Engineer: The site on bacterial glutaredoxin 3 mixes exposed aromatic rings and prolines with charged side chains. A binder has to cover the greasy parts without stranding polar groups away from water. How does a 78-residue helical minibinder manage that?

The target is: MTRIEIYSSPFCPFCWQARWLLHRKGVKAVKIPIRMYLGIKLPTRNLRQMVERSGGDHTVPQIFVDGKYLGTEEHLEQLEASGQLDDILQGRRPAPDPGV

The starting binder is: SKEERARRGVNLVFRIVGKFDPEAARRERAKNEAFLREILADFLTEEDARRIARRFDAKPESQQRAEAELLIRVLARM

The two are predicted to dock like this:
Amino acid sequence: MTRIEIYSSPFCPFCWQARWLLHRKGVKAVKIPIRMYLGIKLPTRNLRQMVERSGGDHTVPQIFVDGKYLGTEEHLEQLEASGQLDDILQGRRPAPDPGV
Amino acid sequence: SKEERARRGVNLVFRIVGKFDPEAARRERAKNEAFLREILADFLTEEDARRIARRFDAKPESQQRAEAELLIRVLARM
Repeated sequence: MTRIEIYSSPFCPFCWQARWLLHRKGVKAVKIPIRMYLGIKLPTRNLRQMVERSGGDHTVPQIFVDGKYLGTEEHLEQLEASGQLDDILQGRRPAPDPGV
Repeated sequence: SKEERARRGVNLVFRIVGKFDPEAARRERAKNEAFLREILADFLTEEDARRIARRFDAKPESQQRAEAELLIRVLARM
């Protein structure tokens, strides 16, 4: 059983899609909140850590598997479409670099 | 309460969608309400919900429509 982390903001449709996909896979992800004020992400410890761990990406959601950066919602969908996502979520395969 | 937060969040989503497409709002609510209640209860405080509503209401109608259309596309994929 792997540890899945998702950085998420309130009222974030792509965050909903990512969580829906993980839910459909039977995975309980740890939700790490990114707070918003006046349309701006607050410069909290969570935001700083997310940006550091993603290599500079300020967007939500950001997903991590056993501490390794998996990517955004789009990358989750790509891995699902290619049939790789289940093995990654169950720890049978390492998360690939999200790079490109 | 958790139940109240969930209800508030779902109502806000479908108020936004329903402003521009009432049929889509009814359809997507019937399909997605249970799951949305689960995820919106964890993060959306009363103050956050009010802030989101105020920001949406202050936007130009063209931006409001674009946001509603995005929500419909996301919900339809779920």

Analyst: Every structure and outcome here is computed, and none is confirmed by experiment. Each step mutates the parent sequence, meaning the best binder so far, and is compared with it.

Engineer: Binder R51, in helix 3, rests on target Y37, close to target R35. Would the R51E variant bind less well than the parent sequence?

Analyst: No, it is predicted to bind better, and the mutation is kept. E51 lies against target L38. No salt bridge appears, so the likely benefit is relief of repulsion between two arginines.

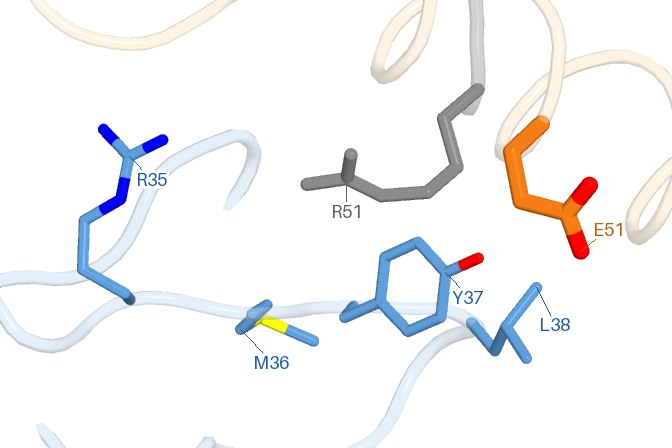
R51E near target R35, Y37 and L38, with the old side chain gray, the new one orange and target residues blue. Only one of the repeated predictions is pictured each time, with dashes for its possible hydrogen bonds; the description keeps to bonds found in a majority of the models.

Engineer: In helix 2, L40 only grazes target F11 and W16. Which direction does binding move with L40F?

Analyst: Sharply upward in the prediction, so it carries forward. F40 meets target P10, F11 and W16, and binder D42 gains a salt bridge to target R19. The ring probably fills space that leucine leaves empty.

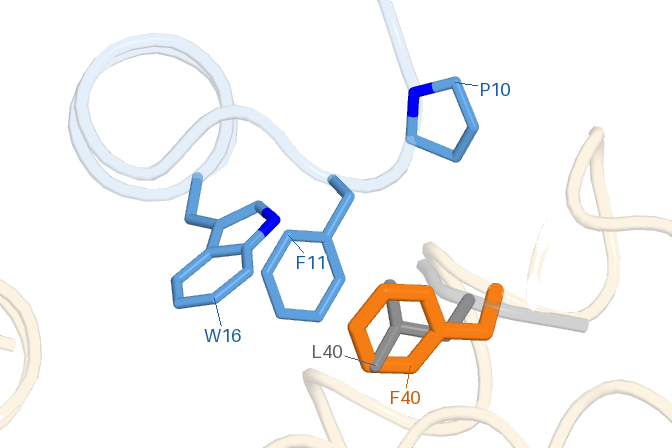
L40F beside target P10, F11 and W16.

Engineer: Its neighbour I39 sits against target W16 and R19. Is the I39Q variant a stronger binder?

Analyst: No, it is predicted to be far weaker. Glutamine keeps both partners and hydrogen bonds to R19, but binder D42 loses its salt bridge, and binder I16 and L44 lose their packing. A polar amide seems a poor replacement for hydrocarbon against tryptophan.

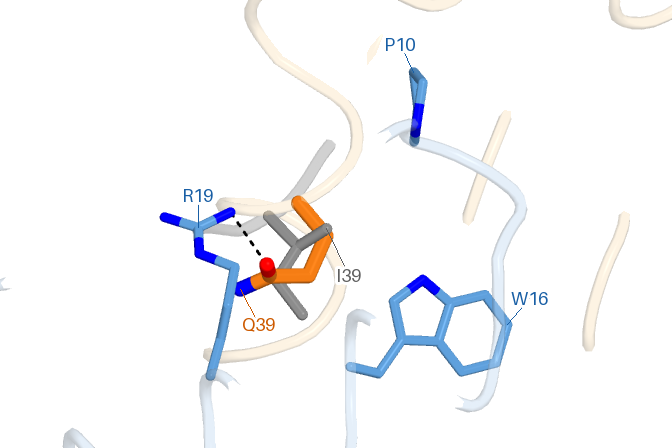
I39Q with target P10, W16 and R19.

Engineer: L44, in the loop after helix 2, touches target P10. Does L44V weaken or strengthen binding?

Analyst: It weakens predicted binding. Valine still touches P10, and binder M78 gains a backbone hydrogen bond to target W20, but the shorter side chain probably fills this spot less well.

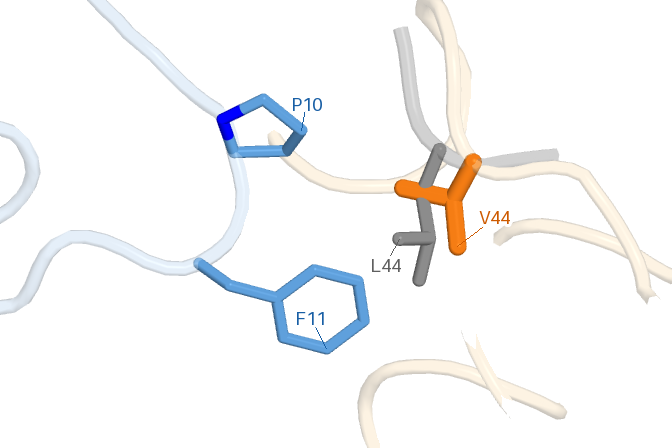
L44V near target P10 and F11.

Engineer: What happens when that same leucine on target P10 is mutated by L44F?

Analyst: Modelled binding improves, and F44 joins the parent sequence. It reaches target F11 as well as P10. The added aromatic contact apparently outweighs binder F43 losing touch with target K31.

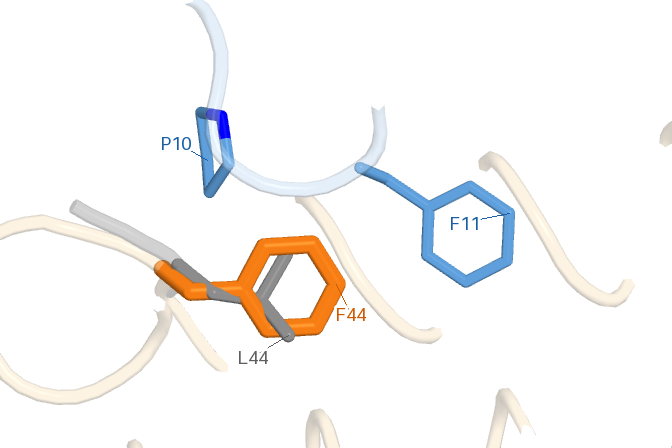
L44F near target P10 and F11.

Engineer: L71, in helix 4, lies on target P13 and W16. Should L71I be considered a downgrade?

Analyst: No, it is essentially a lateral move in the prediction, and leucine stays. Isoleucine holds W16 and trades P13 for target F11, plausibly an even exchange of hydrophobic surface.

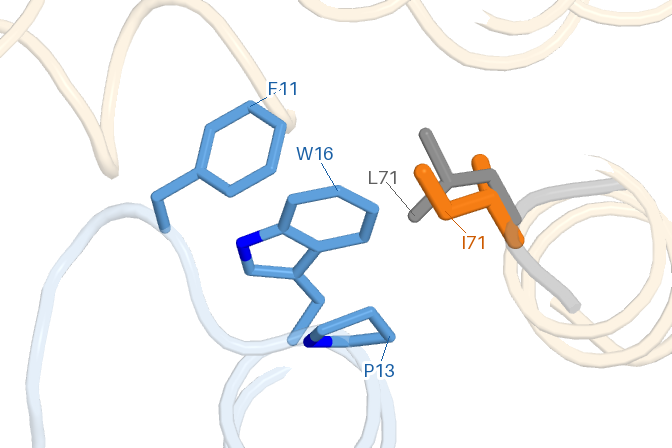
L71I among target F11, P13 and W16.

Engineer: I16, in helix 1, leans on target F11. Would the I16F variant bind less well?

Analyst: Yes, far less well by the prediction. The variant has no reliable placement on the target, so its contacts cannot be read. Crowding by the ring is only a possible explanation.

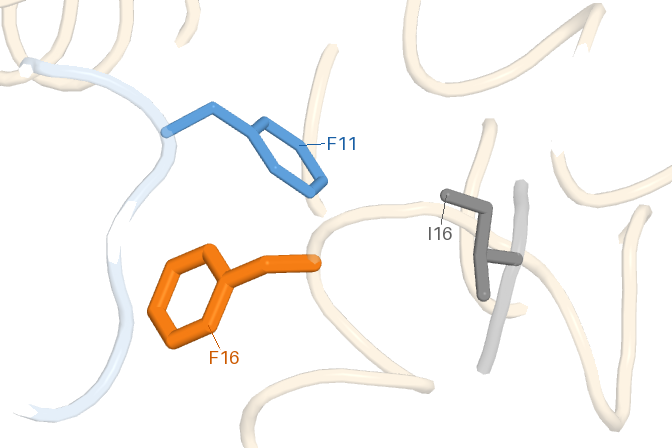
I16F beside target F11, with the variant laid onto the earlier design's pose.

Engineer: Binder F40 contacts target P10, F11 and W16. Which way does binding move with F40W?

Analyst: Predicted binding falls steeply, and the docking is again too uncertain to interpret. A space that suits phenylalanine may be too small for the double ring of tryptophan.

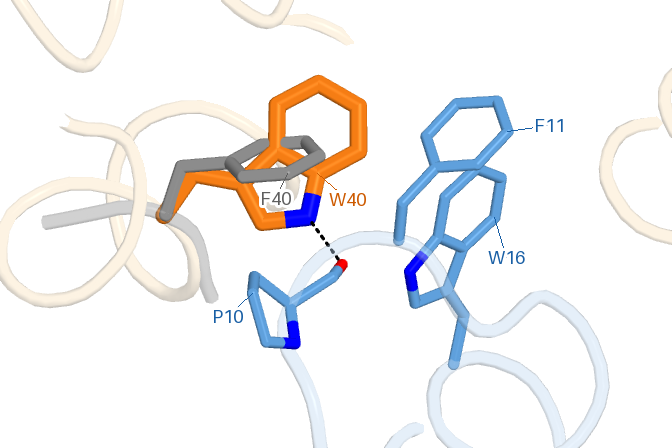
F40W with target P10, F11 and W16.

Engineer: V74, in helix 4, touches target P13 and Q17. Does V74Y make a stronger binder?

Analyst: No, a much weaker one is predicted. Tyrosine adds target F14 and a backbone hydrogen bond to Q17, and binder R77 gains polar contacts, while binder I16 leaves target F11. The contacts hardly explain so large a drop, though the ring may shift how the binder sits.

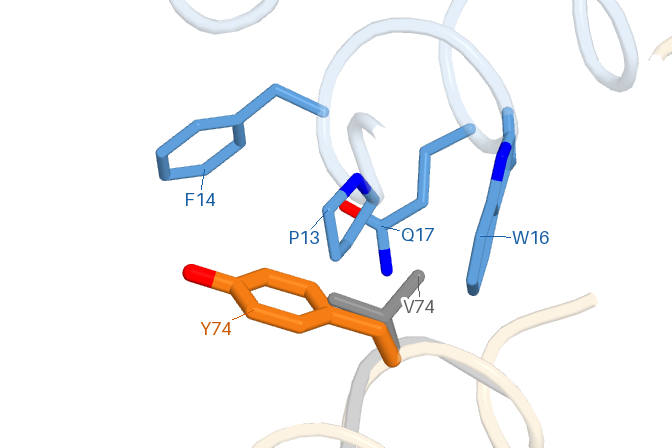
V74Y among target P13, F14, W16 and Q17.

Engineer: The binder's terminal M78 lies against target W16 and W20. Does M78L weaken or strengthen binding?

Analyst: It weakens computed binding. Leucine keeps W20 but exchanges W16 for target Q17, and binder F35 loses target H23. Methionine's longer, flexible chain may be better at spanning both tryptophans.

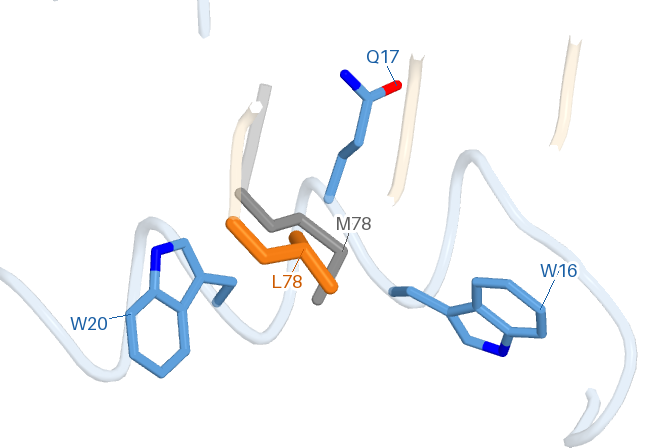
M78L with target W16, Q17 and W20.

Engineer: Binder F44 covers target P10 and F11. What happens with F44I?

Analyst: Binding is expected to deteriorate. Isoleucine retains only P10, although binder D42 gains a salt bridge to target K31. Like leucine and valine, it seems unable to reach F11.

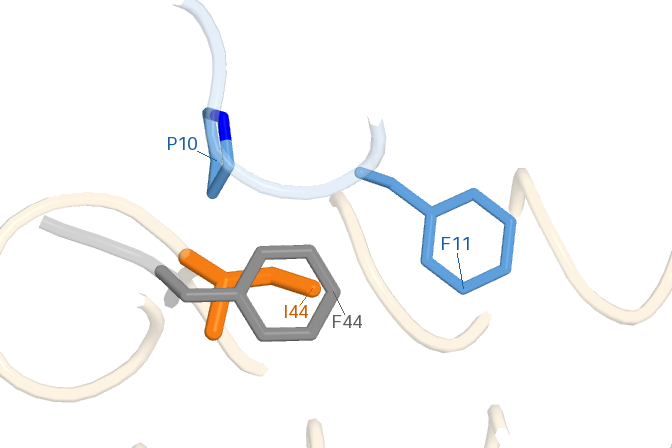
F44I beside target P10 and F11.

Engineer: R55, in helix 3, rests on target L38 and hydrogen bonds to its backbone. Is R55S a downgrade?

Analyst: No, predicted binding is about level, and arginine is retained. Serine makes no lasting contact, which suggests that those arginine interactions contribute little overall.

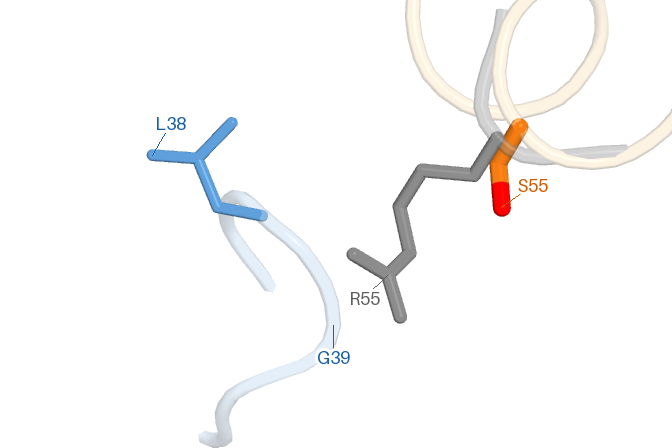
R55S near target L38 and G39.

Engineer: Back at binder L71, on target P13 and W16, would the L71M variant bind less well?

Analyst: No, it is expected to bind about as well, so the parent sequence stands. Methionine touches target F11 and W16, while binder L70 picks up target P13 and F14. The position appears to tolerate hydrophobic chains of similar size.

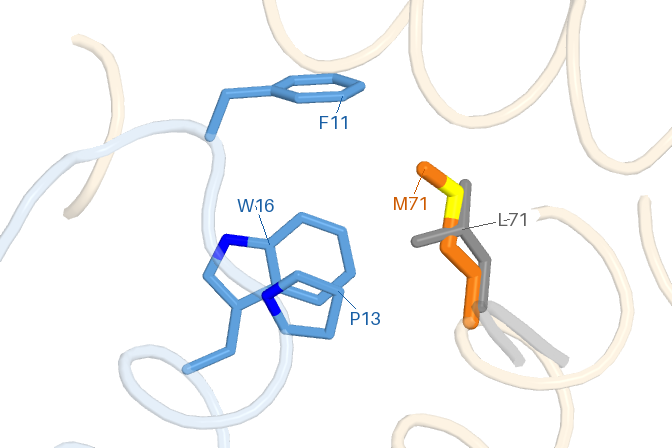
L71M among target F11, P13 and W16.

Engineer: K59, in the loop after helix 3, has no stable contact with the target. Where does binding go with K59M?

Analyst: Upward in the prediction, and the mutation is adopted. M59 settles on target L38. Binder D48 engages target R35 and Y37, while binder E47 leaves Y37 and binder E51 leaves L38. An uncharged chain probably suits the leucine better, and the rearrangement may help too.

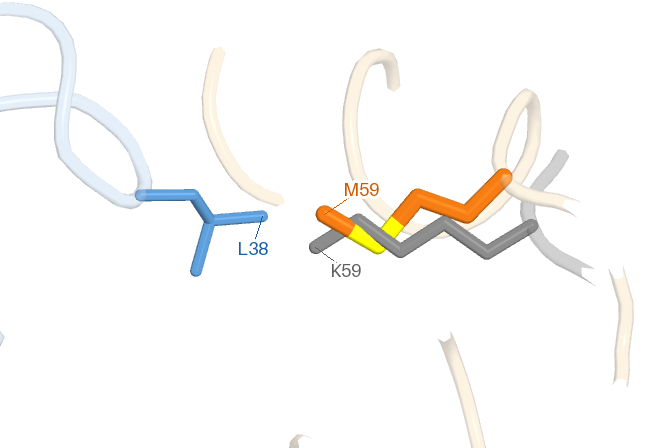
K59M beside target L38.

Engineer: Binder F40 still sits on target P10, F11 and W16. Does the reversion F40L give a stronger binder?

Analyst: No, it is modelled as weaker. Leucine misses W16, and binder L71 loses F11. That supports the idea that phenylalanine is the size to bridge this patch.

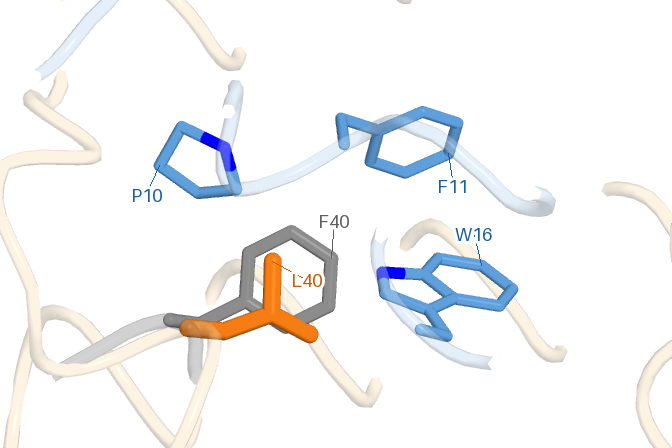
F40L with target P10, F11 and W16.

Engineer: Binder M78 spans target W16 and W20, with a backbone hydrogen bond to the latter. Does M78Y strengthen or weaken binding?

Analyst: It is predicted to weaken it. Tyrosine touches target W20 and Q17 and hydrogen bonds to the Q17 backbone. As with leucine here, W16 is lost, a plausible common cause.

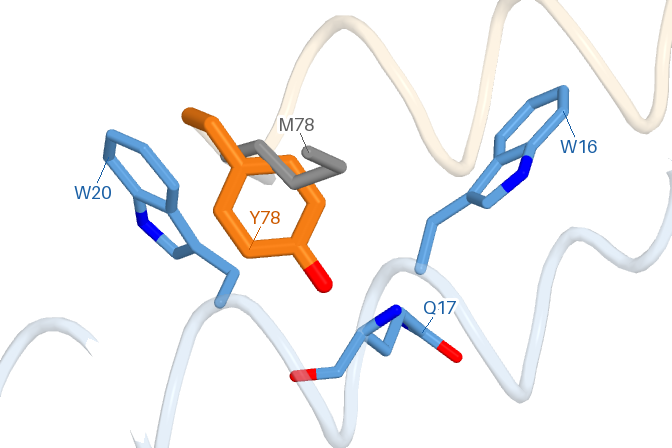
M78Y with target W16, Q17 and W20.

Engineer: Binder R55 now lies against target Y37. What happens when the binder carries R55W?

Analyst: Computed binding deteriorates. Tryptophan merely brushes target F11, while binder F44 loses F11 and binder D48 loses Y37. Since serine is tolerated at an earlier step, disruptive bulk is a likelier cause than the missing arginine.

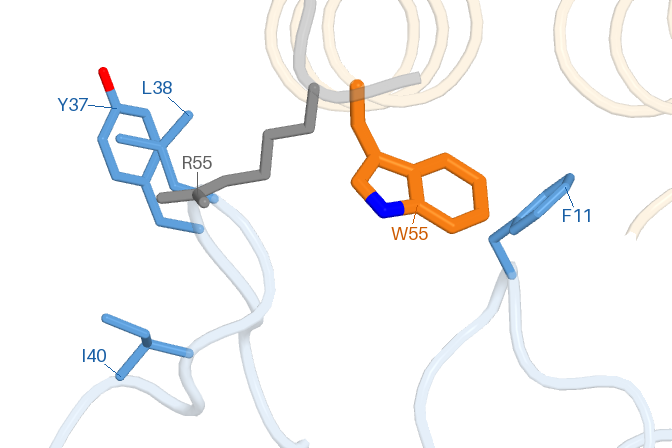
R55W among target F11, Y37, L38 and I40.

Engineer: D48, in helix 3, forms a salt bridge with target R35, and both touches and hydrogen bonds to target Y37. Should D48L count as a downgrade?

Analyst: Yes, a large one in the prediction. Leucine still touches Y37 but can make neither polar interaction, which probably leaves the arginine and the tyrosine hydroxyl without a good partner.

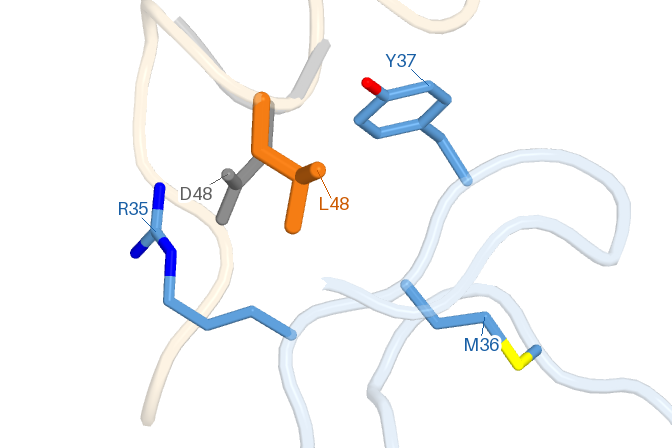
D48L near target R35, M36 and Y37.

Engineer: Which design comes out best overall?

Analyst: The one carrying L40F/L44F/R51E/K59M, which is predicted to bind far better than the start, with a confidently modelled interface.

Its sequence is: SKEERARRGVNLVFRIVGKFDPEAARRERAKNEAFLREIFADFFTEEDAREIARRFDAMPESQQRAEAELLIRVLARM

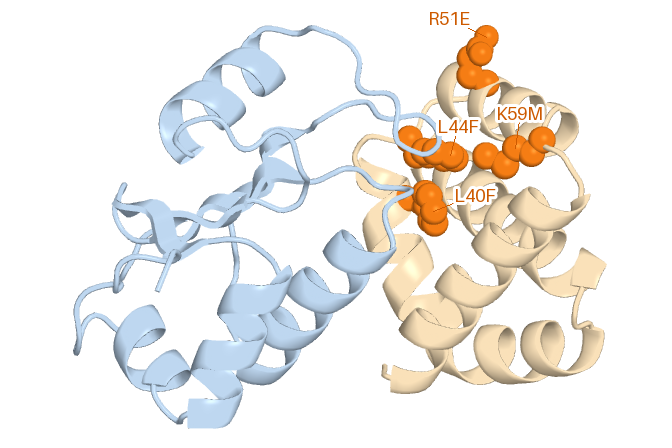
The whole final complex, with the target pale blue, the binder pale orange and the side chains that differ from the start as orange spheres.

Engineer: So what does this target want from a binder?

Analyst: The predictions favor a closely fitted hydrophobic cover over target P10, F11 and W16. On the binder, that means phenylalanine at 40 and 44, isoleucine at 16 and 39, a medium hydrophobic chain at 71 and compact valine at 74. Methionine suits 78, across target W16 and W20, and 59, against target L38. Near target R35 and Y37, they favor aspartate at binder position 48 and glutamate over arginine at 51.

They disfavor larger rings at binder positions 16, 55, 74 and 78, tryptophan at 40, and smaller aliphatic chains at 40 and 44. They also argue against glutamine at 39 and leucine at 48 or 78. An added hydrogen bond is not expected to compensate when hydrophobic packing is lost.